Biochemist: Which surface does this binder cover? The target is a DUF4468 domain-containing protein from Flavobacterium, and the binder is a 77-residue miniprotein.
Target sequence: MKFTFTIFLFLCTVLAFAQPKLEMTSKGFTPIELPTPNKPNEKLIEASKSWAAFYNKQGYDVYDVTESSLKIDALKKNAYLFRNLGETFSYDITYTLNIVFNADKTYKLQFSVKQIYLKGTPVKTTIPDFFMPDGNLKEDFSDVKPTLEDTANKIAVSFSNFIVN
Starting binder, our first template: MRLSERYTPEELLEEAREYAEEFARANKAARAGDEEAAEEAYVARGLFYAYFMPIRGELGERLREILLREVERVERE

Folding the sequences together gives this model.
């Protein structure tokens, strides 16, 4: 009984902690909603600011702060890869993480790419340019979506884990 | 917005020519042993791919022609 209960509890905790994924689409990243930690909004905003400083040692900006929301801009180096003819290019981004704590004890994370860079030079390309008009990823950019999604979701998981504690 | 929605084909092709020239000059210098030029050639290629691969299906043949023309022109200097 204890062995069976322990295995069942482990499986339940794994399923209960599965975080929805930010998905990169032709219209940008789909936002996710998460259960809000049981803290007052003031503490949640403070924790979010602390996370920004913790995660973004190379600089960040916190702005549009309200009682229940904030935005964080930061640089993420090596955010995604592009491969062509055996050559690999690694691009940096600045991103915005938009965080809204709702009254219903959920919060919304919205991840946006603000600017793409190669070695400090800004590029004009934006997320829709990686996709066909029908919304499918262009074949040339097969590495862009999975690598940029991995980056975005690592950021989101880091944030969500941080504010729980 | 997509590049093709923000810029005319003529604007995109002129910017492509400018990057193709930058690549051609940096690549020539890099083959001659200039280490800083090798970095510049890598960046110019990466910028070319970032800006112009999204429109390759529409303008790709013209973009390739521009690149080859600029490389040939710079090699003859």
């Amino acid at each position: 009984m204890k062995f069976t209960f322990t295995i069942f509890l482990f499986l339940c905790t794994v399923l209960a902690f599965a975080q929805p994924k930010l998905e990169m689409t032709s219209k940008g990243f789909t936002p996710i909603e998460l259960p809000t930690p049981n803290k007052p909004n003031e503490k949640l905003i403070e924790a979010s600011k602390s996370w920004a400083a913790f995660y973004n040692k190379q600089g960040y900006d916190v702005y549009d702060v309200t009682e229940s929301s904030l935005k964080i801009d930061a640089l993420k180096k090596n955010a995604y890869l592009f491969r062509n003819l055996g050559e690999t290019f690694s691009y940096d981004i600045t991103y915005t993480l938009n965080i809204v704590f709702n009254a219903d004890k959920t919060y919304k994370l919205q991840f946006s790419v603000k600017q793409i860079y190669l070695k400090g030079t800004p590029v004009k390309t934006t997320i829709p340019d990686f996709f066909m008009p029908d919304g499918n990823l262009k074949e040339d950019f097969s590495d862009v979506k999975p690598t940029l999604e991995d980056t975005a979701n690592k950021i989101a998981v880091s944030f969500s884990n941080f504010i729980v504690n | 917005m997509r590049l093709s929605e923000r810029y005319t084909p003529e604007e995109l092709l002129e910017e492509a020519r400018e990057y193709a020239e930058e690549f051609a000059r940096a690549n020539k210098a890099a083959r001659a042993g200039d280490e800083e030029a090798a970095e510049e050639a890598y960046v110019a290629r990466g910028l070319f791919y970032a800006y112009f691969m999204p429109i390759r299906g529409e303008l790709g043949e013209r973009l390739r022609e521009i690149l080859l023309r600029e490389v040939e022109r710079v090699e003859r200097e």

Structural biologist: It covers a mostly nonpolar patch with charges around it. Strands supply the target's Y80, F82, N84 and the stretch E87 to Y91. Loops add L118 to T126 and F131 to P133, a short helix holds P128 to F130, and K138 to F141 complete the site. The binder meets it with its N-terminal loop, its second helix and the loop that follows. Nothing here is measured: structures and rankings alike come from a structure prediction model, with no binding data behind them.

Biochemist: Take Y7E with V43M. Y7, in the N-terminal loop, packs on the target's K124, and V43, on helix 2, packs on K119. What happens?

Structural biologist: The variant is a poorer predicted binder, so the template stays. Yet the new residues look well placed: E7 forms a salt bridge with K124, and M43 reaches L118 as well as K119. The losses are elsewhere, where M1 gives up its backbone hydrogen bond to T126 and R2 its contacts with P128. Perhaps those losses outweigh the local gains.

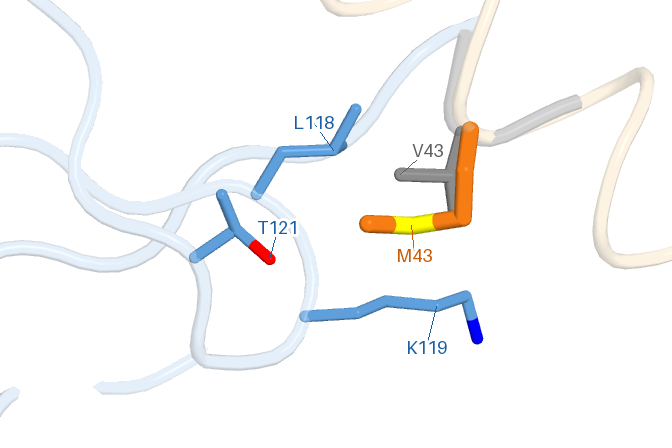
V43M, with the old side chain in gray, the new one in orange and the target's L118, K119 and T121 in blue. Only one of the repeated predictions is pictured each time, with dashes for its possible hydrogen bonds; the description keeps to bonds found in a majority of the models.

Biochemist: Next, Y49N and R56E. What do the old residues do?

Structural biologist: Y49, on helix 2, packs on the target's F82, N84 and F89 and hydrogen-bonds to N84. R56, in the loop after that helix, forms a salt bridge with D140. With both replaced, the variant is a far poorer predicted binder, and the model finds no reliable placement for it, so there are no new contacts to read. A plausible reason is that asparagine is small and polar for a site beside two phenylalanines, while glutamate brings negative charge towards D140. The pair doesn't say which matters more.

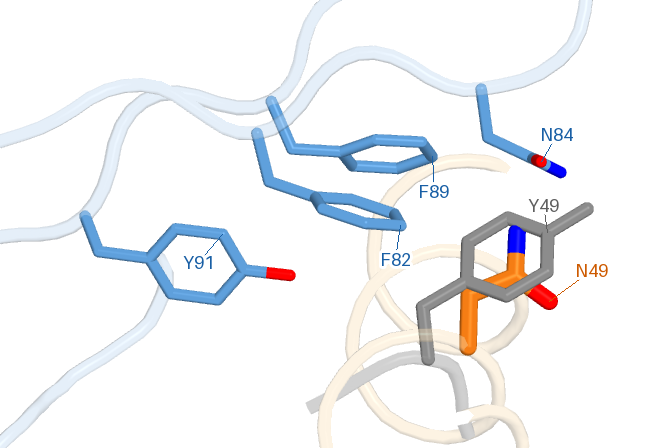
Y49N, laid onto the earlier design's pose, near the target's F82, N84, F89 and Y91.

Biochemist: What about L3A with L47F? L3 packs on K124 and D129 and makes a backbone hydrogen bond to D129. L47, on helix 2, packs on L118 and T121.

Structural biologist: This is a far poorer predicted binder, again without a trustworthy pose. Alanine may be too small to replace leucine's packing, and phenylalanine may be too bulky at position 47, but the two effects can't be separated.

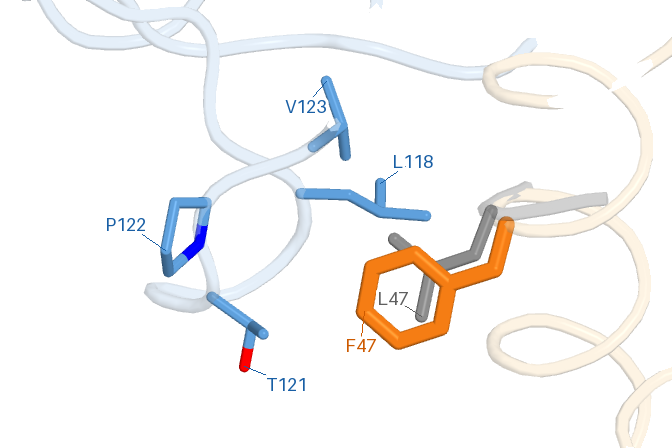
L47F, near the target's L118, T121, P122 and V123.

Biochemist: Now A50M and Y51E, neighbours on helix 2. What is there to begin with?

Structural biologist: A50 packs on Y91 and V123 and makes a backbone hydrogen bond to T125. Y51 packs on V123 and K124, and its side chain hydrogen-bonds to the backbone of P122. The double substitution is a better predicted binder and becomes the template. M50 keeps the backbone bond and now also packs on Y80, F82, F130 and F141. E51 packs on K124 and hydrogen-bonds to its backbone. The longer, nonpolar methionine probably suits this greasy pocket, though E51 may contribute too.

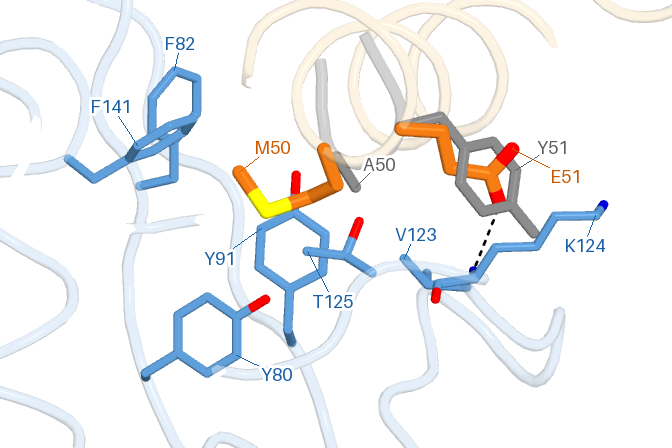
A50M and Y51E, with the target's Y80, F82, Y91, V123, K124, T125 and F141.

Biochemist: On that new template, consider R6N and Y49I. R6, in the N-terminal loop, hydrogen-bonds to the backbone of K124, and Y49 still has its contacts with F82, N84 and F89.

Structural biologist: The variant is a far poorer predicted binder, and the template is kept. N6 finds no lasting partner on the target. I49 still packs on F82 and F89 but loses N84, and R2 drops its contacts with P128 and the backbone of F131. Isoleucine is nonpolar but can't hydrogen-bond, so grease alone may not be enough at position 49. The loss at R6 could matter as much.

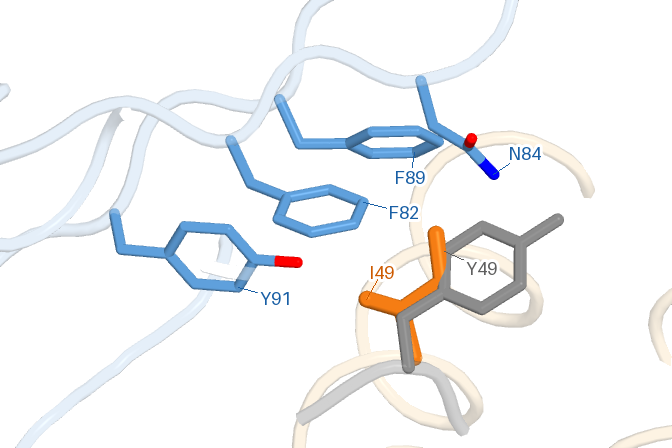
Y49I, with the target's F82, N84, F89 and Y91.

Biochemist: And R2M with M53Y? What would they replace?

Structural biologist: R2 packs on P128 and hydrogen-bonds to the backbones of P128, F131 and M132, although it sits close to K138, which has the same charge. M53, near the end of helix 2, packs on F82 and D140. The variant ranks as a poorer predicted binder and is set aside. M2 keeps only the packing on P128, while Y53 makes just a faint contact with N84. Methionine can't make arginine's hydrogen bonds, which may explain part of the drop.

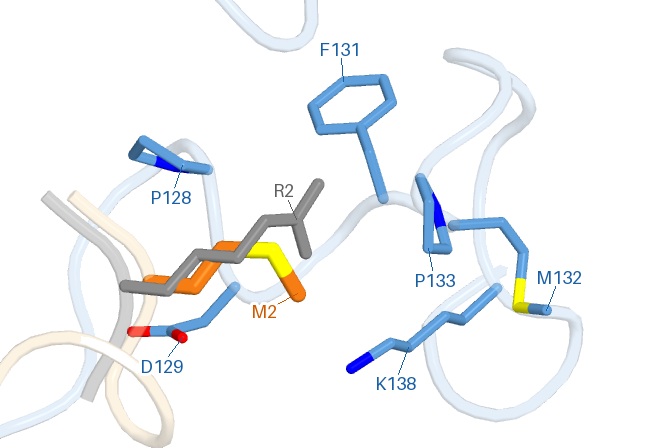
R2M, near the target's P128, D129, F131, M132, P133 and K138.

Biochemist: Try G46L and R56E. G46, on helix 2, makes a backbone hydrogen bond to Y91, while R56 packs on K138 and pairs with D140.

Structural biologist: The prediction falls a long way: this is a far poorer predicted binder, with no dependable pose. Leucine adds bulk where glycine has no side chain, and glutamate would probably repel D140. Either could be responsible, and the template is unchanged.

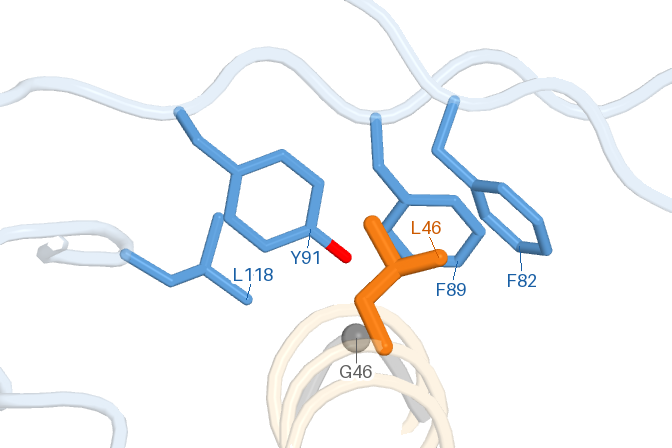
G46L, laid onto the earlier design's pose, near the target's F82, F89, Y91 and L118.

Biochemist: What of L3Y and P54L? L3 has its packing on K124 and D129 plus the backbone bond to D129. P54, just after helix 2, packs on F141 and makes a backbone hydrogen bond to K138.

Structural biologist: Together they give a poorer predicted binder, so neither is carried forward. Y3 keeps the backbone bond and K124 but no longer packs on D129. L54 packs on F82, D140 and F141, yet its backbone bond to K138 is gone. Beyond the edited sites, Y49 loses its bond to N84, M50 its backbone bond to T125, and M53 its packing on F82. The added nonpolar contact at position 54 may not repay those losses.

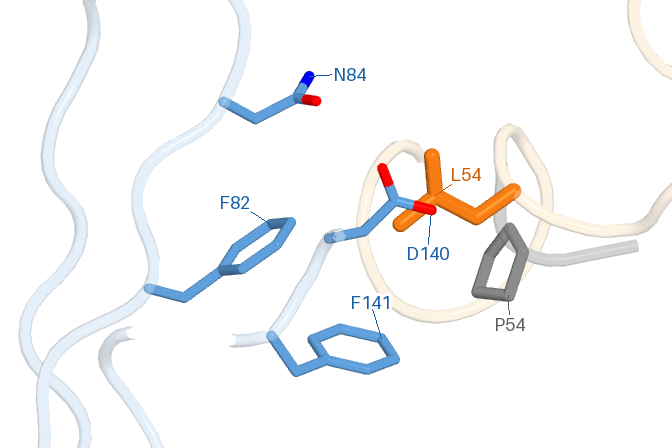
P54L, with the old binder laid onto the new pose, near the target's F82, N84, D140 and F141.

Biochemist: Then R6P and R56K. One removes the arginine that bonds to the backbone of K124, and the other keeps a positive charge beside D140.

Structural biologist: That variant is a poorer predicted binder, and the template holds. P6 has no steady contact. K56 keeps the salt bridge to D140 but not the packing on K138. E51 gains hydrogen bonds to T125, while M1 and R2 lose contacts with T126 and P128. Proline's side chain can't hydrogen-bond, so the loss at position 6 is a reasonable suspect, though not an isolated one.

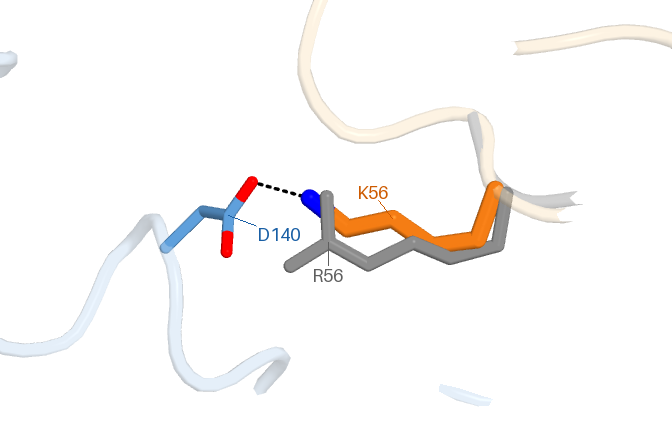
R56K, with the old binder laid onto the new pose, near the target's D140.

Biochemist: How about R45Y with G46Q?

Structural biologist: R45, on helix 2, forms a salt bridge with E87 and packs on F89, and G46 has its backbone bond to Y91. Replacing both makes a far poorer predicted binder, which is not kept. Y45 only grazes N84 and L85. Q46 packs on F89 and L118, but the bond to Y91 disappears. Nearby, Y42 loses its hydrogen bond to the backbone of S90, and Y49 its packing on F89. Tyrosine has no positive charge to offer E87, which probably accounts for some of the damage.

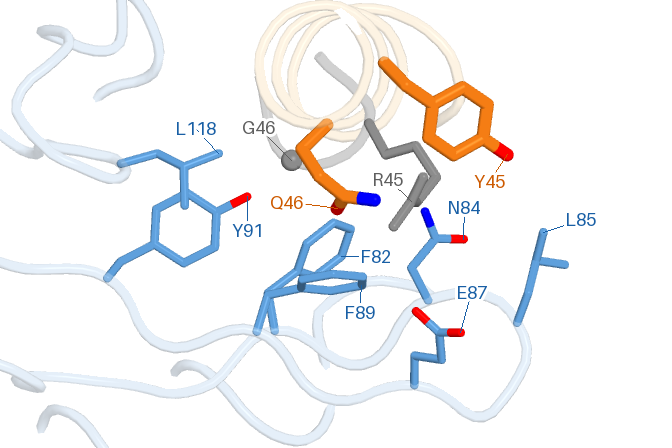
R45Y and G46Q, with the target's F82, N84, L85, E87, F89, Y91 and L118.

Biochemist: Consider L47F and M50K. L47 now packs on T121 and V123, and M50 lies across Y80, F82, Y91, V123, F130 and F141.

Structural biologist: The variant is a far poorer predicted binder, and the model can't place it with confidence. Lysine probably pays a price for bringing charge into such a nonpolar pocket. L47F is a second possible cause, and the template stays.

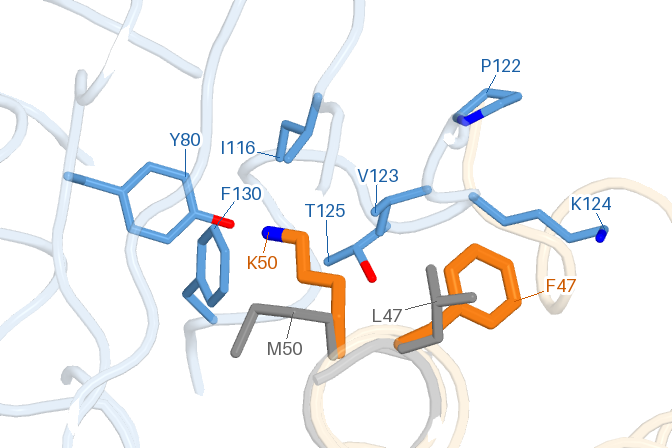
L47F and M50K, laid onto the earlier design's pose, near the target's Y80, I116, P122, V123, K124, T125 and F130.

Biochemist: What about two aromatics, L3F and E51F? E51 packs on K124 and hydrogen-bonds to its backbone, and L3 is as before.

Structural biologist: The result is a poorer predicted binder, so the template keeps L3 and E51. F3 retains the backbone bond and packing at D129 but loses K124. F51 packs on K124 and T125 without a hydrogen bond. R6 gains a salt bridge with D129, while E15 stops packing on K124 and Y42 loses its bond to S90. Phenylalanine can't replace glutamate's hydrogen bond, which may be part of the reason.

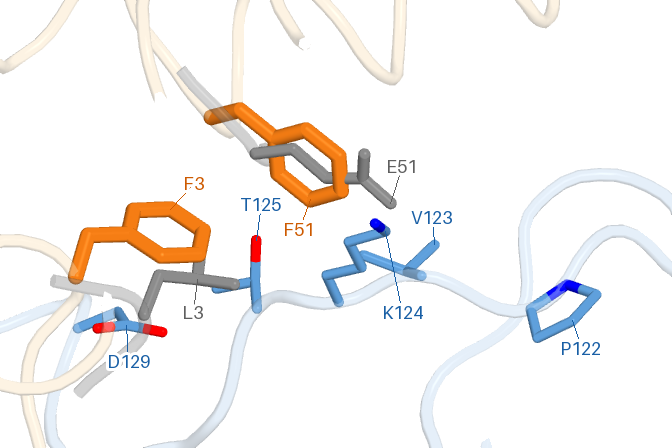
L3F and E51F, near the target's P122, V123, K124, T125 and D129.

Biochemist: Now the conservative pair M50L and E51D, each close in character to what it replaces.

Structural biologist: Even so, it is a poorer predicted binder and isn't adopted. L50 keeps the backbone bond to T125 but loses Y80 and F82. D51 does well locally, with hydrogen bonds to T125 and to the backbone of K124. Elsewhere, Y49 loses its bond to N84 and M53 its packing on F82. Leucine is shorter than methionine, which may be why it covers less of the pocket.

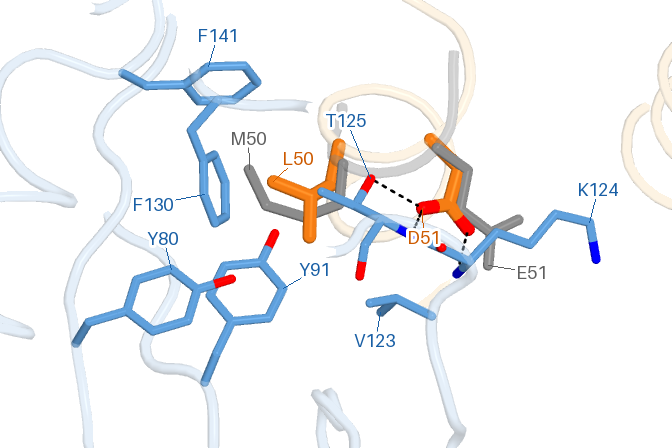
M50L and E51D, with the target's Y80, Y91, V123, K124, T125, F130 and F141.

Biochemist: Next, L3M and S4E. S4 has no steady partner on the target, and L3 packs on K124 and D129.

Structural biologist: This is a better predicted binder, and it becomes the template. M3 packs on K124 and keeps the backbone bond to D129, though not the packing there. E4 sits near D129, a like charge that looks unhelpful. R6, however, gains a salt bridge with D129, which may help. The contacts don't fully explain the improvement or divide the credit.

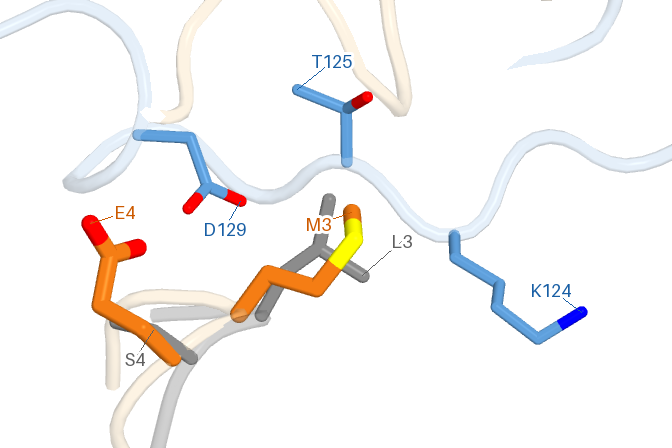
L3M and S4E, near the target's K124, T125 and D129.

Biochemist: On this template, take R2F and Y49W. R2 packs on P128 and bonds to the backbones of F131 and M132, while Y49 packs on F82, N84 and F89 and bonds to N84.

Structural biologist: The pair makes a poorer predicted binder, so both old residues stay. F2 packs on P128 and P133 but can't make arginine's hydrogen bonds, a likely part of the cost. W49 keeps all of the tyrosine's packing and loses only the bond to N84.

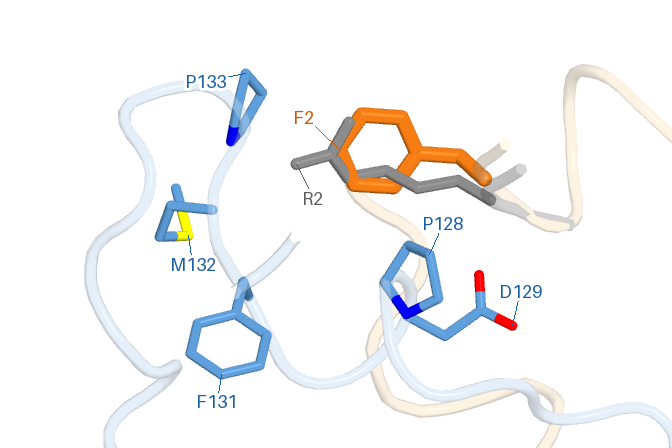
R2F, near the target's P128, D129, F131, M132 and P133.

Biochemist: And E14R with L67F, on helices 1 and 3? Neither old residue touches the target.

Structural biologist: The variant is an equivalent predicted binder, to within the model's resolution, and the template is retained. Neither new residue touches the target either, which probably explains the small effect. Y49 loses its bond to N84 and M53 its contacts with F82 and D140, yet the ranking hardly moves, so single contacts deserve caution.

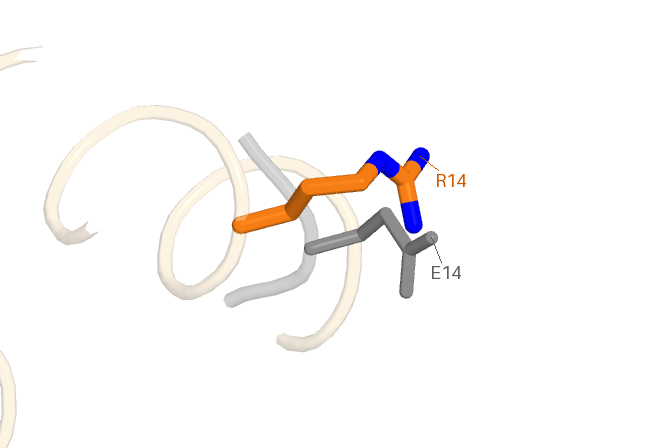
E14R, with no target residue close enough to be drawn.

Biochemist: Which design stands at the end?

Structural biologist: The template carrying L3M, S4E, A50M and Y51E is the best of the series, and a far better predicted binder than the starting design.
Final binder: MRMEERYTPEELLEEAREYAEEFARANKAARAGDEEAAEEAYVARGLFYMEFMPIRGELGERLREILLREVERVERE

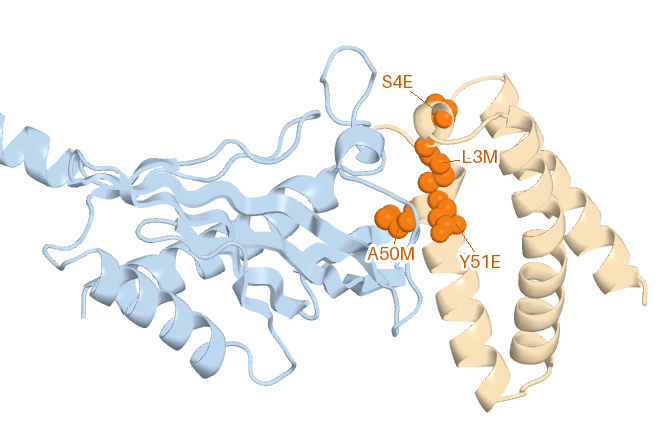
The whole final complex, with the target in pale blue, the binder in pale orange and the side chains that differ from the start as orange spheres.

Biochemist: So what does this target want from a binder?

Structural biologist: The predictions favor a long, flexible nonpolar side chain at position 50, over Y80, F82, Y91, V123, F130 and F141. Methionine does best there; leucine and lysine both appear in weaker pairs. Position 49 favors tyrosine, since asparagine, isoleucine and tryptophan all come with losses. At 47, leucine looks safer than phenylalanine, and at 46, glycine safer than leucine or glutamine.

Around that core, the predictions favor arginine at 45 for E87, at 56 for D140, and at 2 and 6 for hydrogen bonds to the target's backbone. Glutamate at 56 is best avoided, as both pairs containing it fall far. At 51, glutamate beside K124 fares better than phenylalanine or aspartate. Position 3 favors methionine over alanine, tyrosine or phenylalanine, though the backbone bond to D129 survives with either aromatic, so that bond alone isn't enough.

Biochemist: How firm is that?

Structural biologist: Every variant changes two residues, so these are preferences inferred from pairs, not isolated effects.